A helical surface that mixes greasy and polar side chains poses two problems at once: a binder has to cover exposed leucine and valine, and it has to supply partners for the neighbouring charges and amides that lose water in the process. Here the surface belongs to a DUF2325 domain-containing protein from Clostridia, and the binder is a nanobody.

Target sequence: MSVVIIGGLDRMNSHYKNICKKHGCKSKVFTQPPANFQNQIGNPDLIVVFTKTVAHKMLDVATLKAQRTGTAIKYCHSSSSGALDEVLSEHLAC

Starting nanobody: QVQLQESGGGLVQAGGSLRLSCAASGSISSGNVVGWYRQAPGKQREFVAISLRGLIDYAGSVKGRFTISRDNAKNTVYLQMNSLEPEDTAVYYCNVLIGGRNYWGQGTQVTVSA

Numbering runs sequentially along each chain and follows no antibody scheme. All structures and effects described here are computed predictions, and real binding may differ.

At the start, the binder's CDR2 lies along target D60, V61, T63 and L64, with salt bridges to D60 and R68. Target Q67 is surrounded by side chains from the CDRs and framework. Each variant is built on the working design, meaning the best so far, and compared with it.

The N95L variant's predicted grip on the target is looser than before. Binder N95, in CDR3, hydrogen-bonds to target Q67, and with leucine there the complex has no reliable pose. Leucine is similar in size but cannot make that bond, which suggests that the amide matters. The starting sequence remains the working design.

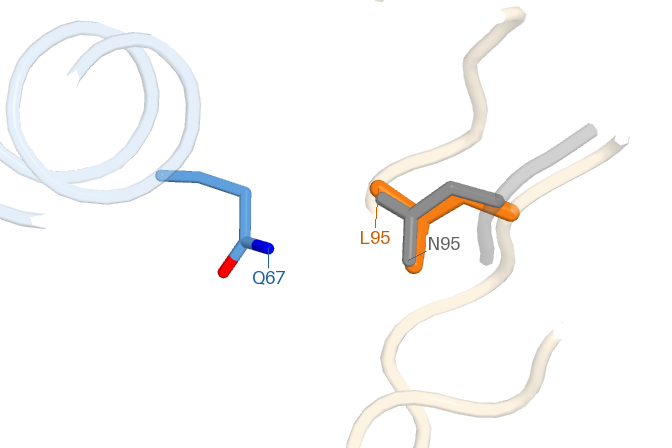
N95L beside target Q67, with the old side chain in gray, the new one in orange and the target in blue. Only one of the repeated predictions is pictured each time, with dashes for its possible hydrogen bonds; the text goes by what most predictions agree on, which may be fewer bonds.

After G100L, the binder is predicted to bind about as before. This CDR3 glycine has no steady contact, whereas the leucine rests against target Y75. The added hydrophobic contact apparently brings no net benefit, and the change is not kept.

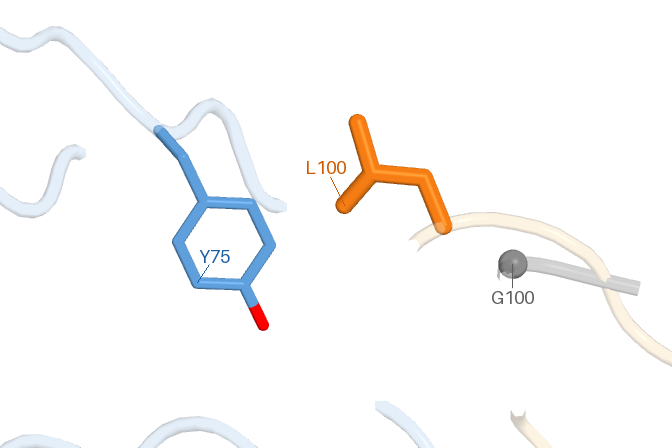
G100L with target Y75.

With D57N/N95K/L97I, the modelled interaction is strongly disfavoured. Binder D57, in CDR2, hydrogen-bonds to target Q38 and pairs with R68, while CDR3 residues N95 and L97 meet target Q67. The variant cannot be placed with confidence. Removing an acid and adding a lysine may suit the surroundings of target R68 poorly, but the changes cannot be judged separately, and all are dropped.

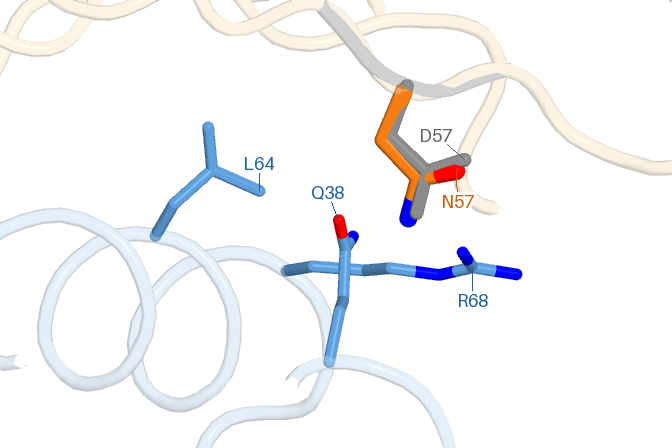
D57N with target Q38, L64 and R68, the variant laid onto the earlier design's pose.

The computed grip of L55S/D57Y/N102L is far looser. In the working design, CDR2 residue L55 covers target D60 and V61, and CDR3 residue N102 hydrogen-bonds to target Q67. The variant gives up that hydrophobic cover, that amide and the charge of binder D57 together, and no dependable pose emerges. Any of these losses could contribute, and the set is discarded.

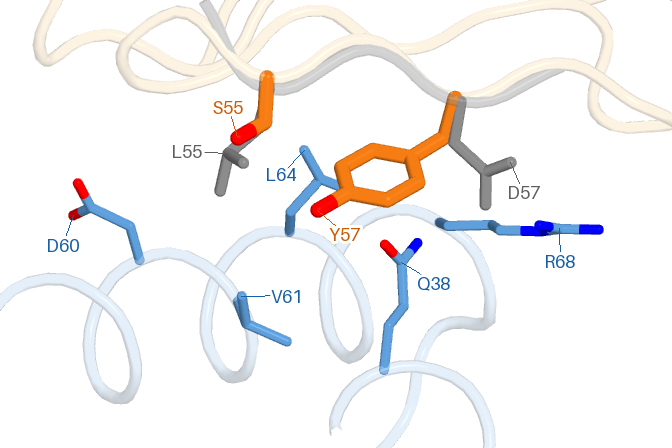
D57Y and L55S with target Q38, D60, V61, L64 and R68, the variant superposed on the earlier design's pose.

After L52I, the binder is expected to bind more loosely. Binder L52, in CDR2, sits against target D60, T63 and L64, across adjacent helical turns. Isoleucine keeps the volume but moves the branch next to the backbone, and the pose becomes uncertain. Shape therefore seems to matter beyond hydrophobicity, and leucine stays.

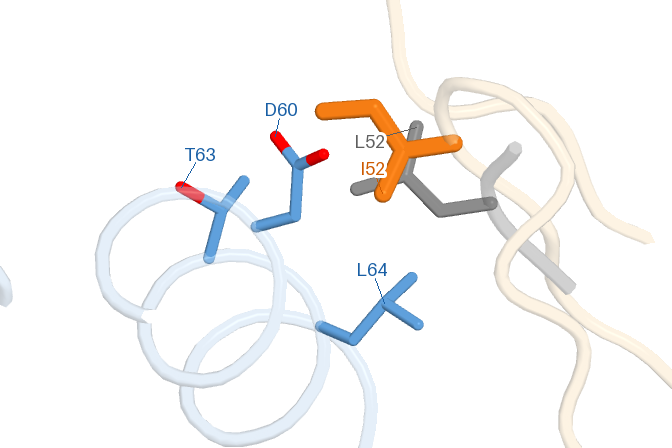
L52I against target D60, T63 and L64.

With L52F, the predicted interaction is heavily disfavoured. The leucine's fit against the helix gives way to a complex with no well-defined arrangement. A broad, rigid ring may be too much for this space, and the change is rejected.

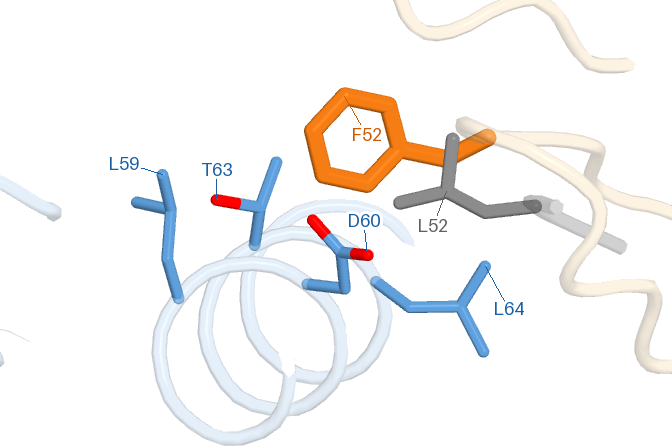
L52F with target L59, D60, T63 and L64.

The L97T variant has a looser modelled grip. Binder L97 lies against target Q67; with threonine, the binder's placement is unresolved. Although glutamine is polar, its methylenes and flat amide offer a packing surface, which a shorter, hydroxyl-bearing side chain probably covers less well. L97 is retained.

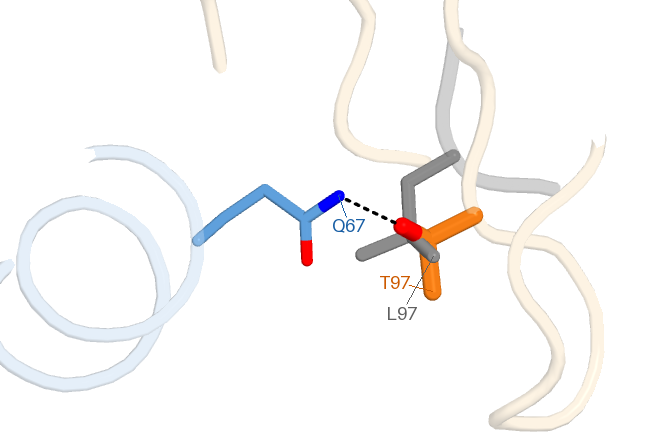
L97T beside target Q67.

After L52V, binding is predicted to be much looser. There is no trustworthy pose to inspect, but valine branches like isoleucine and is a carbon shorter, so it may fall short of target D60, T63 and L64. Leucine, having outperformed an isomer, a larger residue and a smaller one, stays.

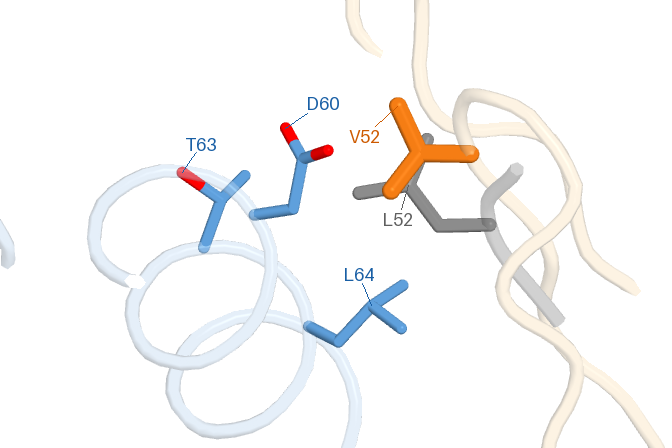
L52V against target D60, T63 and L64.

With N102G, the computed interaction is strongly disfavoured. Glycine removes the side chain that hydrogen-bonds to target Q67, and the binder no longer settles into a clear position. Both the missing bond and a more flexible CDR3 backbone are plausible causes. The working design is still the starting sequence.

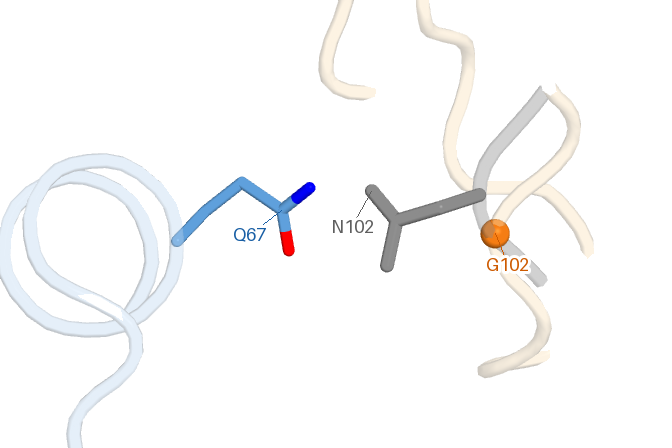
N102G beside target Q67.

The G100Q variant's predicted grip is tighter than before. Where glycine makes no lasting contact, glutamine only grazes target Y75. That hardly explains the gain, especially as leucine makes fuller contact without benefit. An effect on the loop's conformation is possible. G100Q enters the working design.

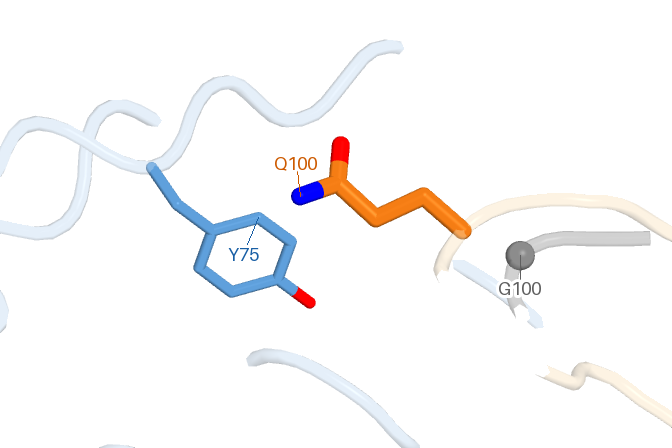
G100Q with target Y75.

After L55V/D57R/N102Y, the binder is expected to bind more loosely, and it adopts a different pose. Binder residue 55 moves from target D60 and V61 to H56 and L59. Binder residue 57, its charge reversed, leaves target R68 to form a salt bridge with D60, hydrogen-bond to that residue's backbone and lean on T63. Binder residue 102 trades its bond to target Q67 for a glancing contact with Y75. The new pairings apparently do not repay the loss of the old arrangement, and the variant is set aside.

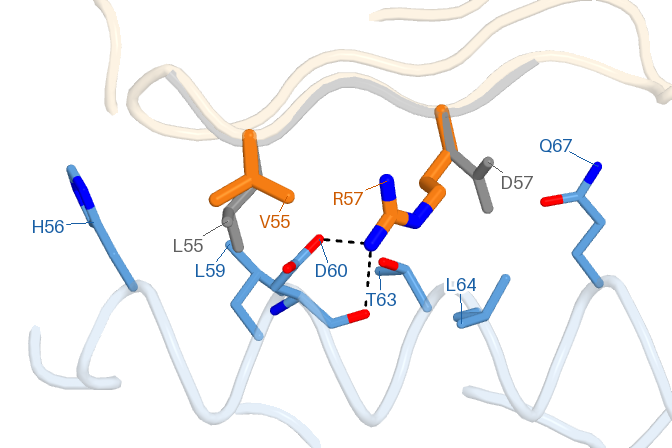
D57R and L55V with target H56, L59, D60, T63, L64 and Q67, the old binder laid onto the new pose.

With I50N, the modelled interaction is favoured. The CDR2 isoleucine touches target L64, Q67 and R68. Asparagine keeps the L64 contact and adds a hydrogen bond to its backbone, while the backbone of binder I56 gains one to target Q38. Well-placed polar bonds seem to be worth more here than broader greasy contact. I50N is carried forward with G100Q.

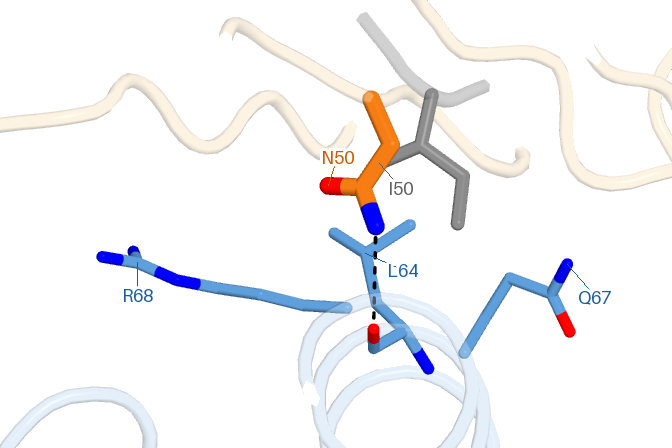
I50N with target L64, Q67 and R68.

The computed grip of S30D/R53S/G99R is about the same as before. Binder positions 30, in CDR1, and 99, in CDR3, make no steady contact in either form. In CDR2, R53 loses its salt bridge to target D60, which the serine only brushes. The bridge therefore looks dispensable, unless the other changes mask its loss. The working design is unchanged.

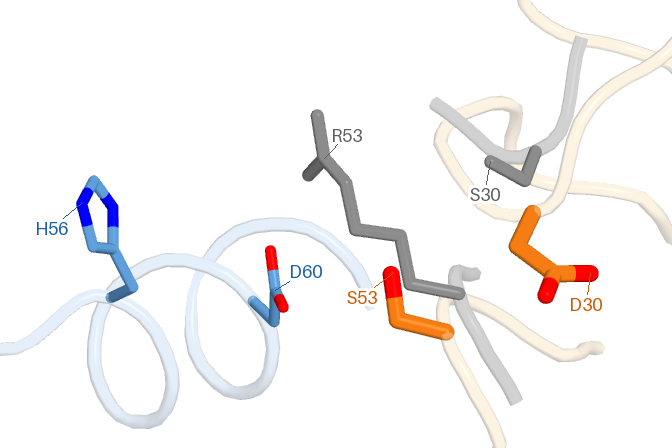
R53S and S30D, with target H56 and D60.

After R53S/G54E/L55F, the binder is predicted to bind more tightly. This time binder S53 hydrogen-bonds to target D60 in place of the arginine's salt bridge. Binder E54, replacing a glycine with no steady contact, lies along target K57 and pairs with its charge. Binder F55 keeps the leucine's contacts with target D60 and V61 and extends to K57. This stretch of CDR2 now seems to complement both the lysine's charged tip and its aliphatic stem, although no single change can take the credit. All three join the working design.

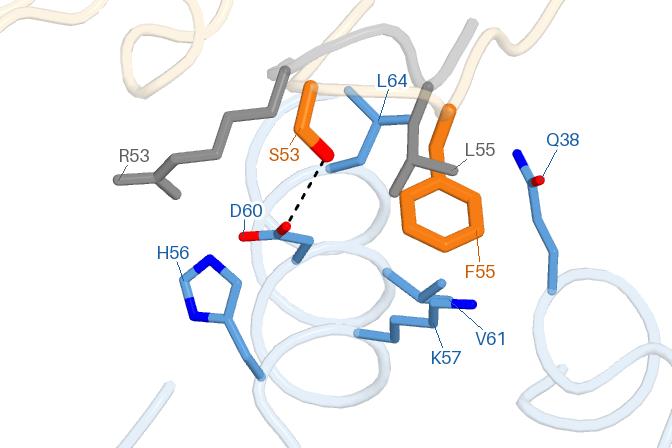
L55F and R53S with target Q38, H56, K57, D60, V61 and L64.

With I56T, the predicted interaction is essentially unaffected. This CDR2 residue bonds to target Q38 through its backbone, as does the threonine, which may explain the tolerance. Elsewhere, binder Y37 loses its hydrogen bond to the backbone of target Q67, and binder D57 its packing against target R68, at no evident net cost. Isoleucine stays.

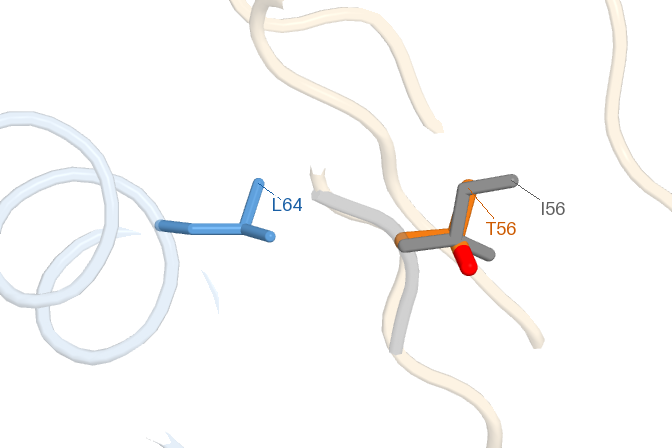
I56T with target L64.

The V33A/S53K/F55W variant's modelled grip is far looser. In CDR1, A33 replaces the valine's packing against target Q67 with a hydrogen bond from its own backbone. Binder K53 forms a salt bridge to target D60 in place of the serine's hydrogen bond. Binder W55 keeps target V61 but leaves K57 and D60 for Q38 and L64. Although binder Q100 now rests on target Y75, binder E54 loses its bridge to target K57, binder I56 its bond to target Q38, and binder D57 its packing against target R68. The combination probably unseats CDR2, and it is not kept.

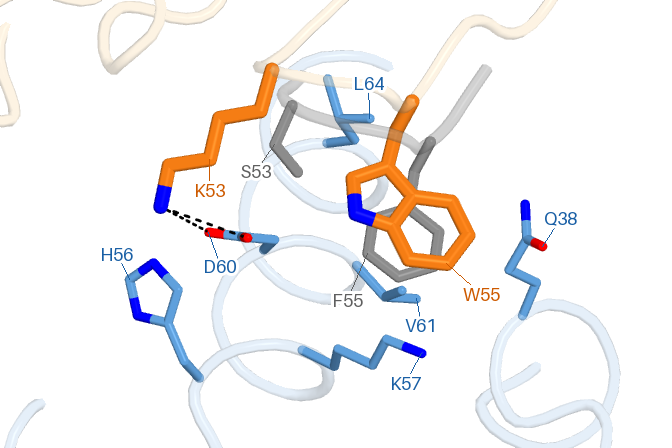
F55W and S53K with target Q38, H56, K57, D60, V61 and L64.

The best design overall carries I50N/R53S/G54E/L55F/G100Q. Its predicted binding is far better than that of the start, and its interface is modelled with moderate confidence.

Final nanobody: QVQLQESGGGLVQAGGSLRLSCAASGSISSGNVVGWYRQAPGKQREFVANSLSEFIDYAGSVKGRFTISRDNAKNTVYLQMNSLEPEDTAVYYCNVLIGQRNYWGQGTQVTVSA

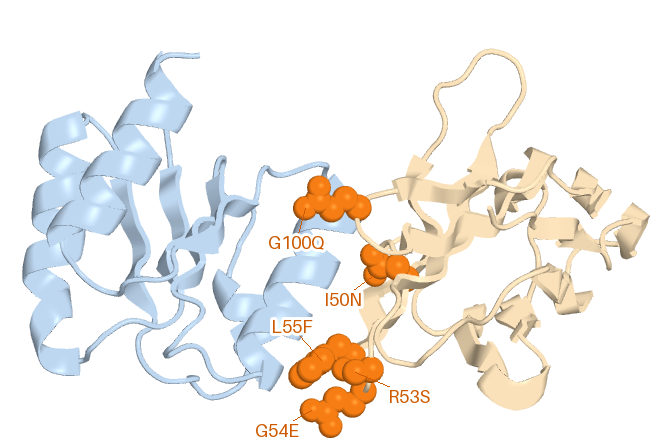
The whole final complex, with the target in pale blue, the binder in pale orange and the side chains that differ from the start as orange spheres.

The predictions favour a binder that encloses target Q67 and fits CDR2 closely to the adjoining helical surface. Around that glutamine, they favour amides at binder positions 95 and 102 and leucine at 97, with V33 and framework Y37 also in contact. Target R68 is met by the binder's acidic D57, framework F47 and the backbone of Y58. In CDR2, the preferences are an asparagine at 50 that reaches the target backbone, leucine specifically at 52 and, as a group, a small hydroxyl at 53, an acid at 54 and phenylalanine at 55. Glutamine at binder position 100 helps for reasons the contacts leave open. The predictions argue against reshaping binder L52, stripping away the partners of target Q67, and combinations that remove the acid at binder position 57 or put lysine at 53 and tryptophan at 55, even when these create new contacts.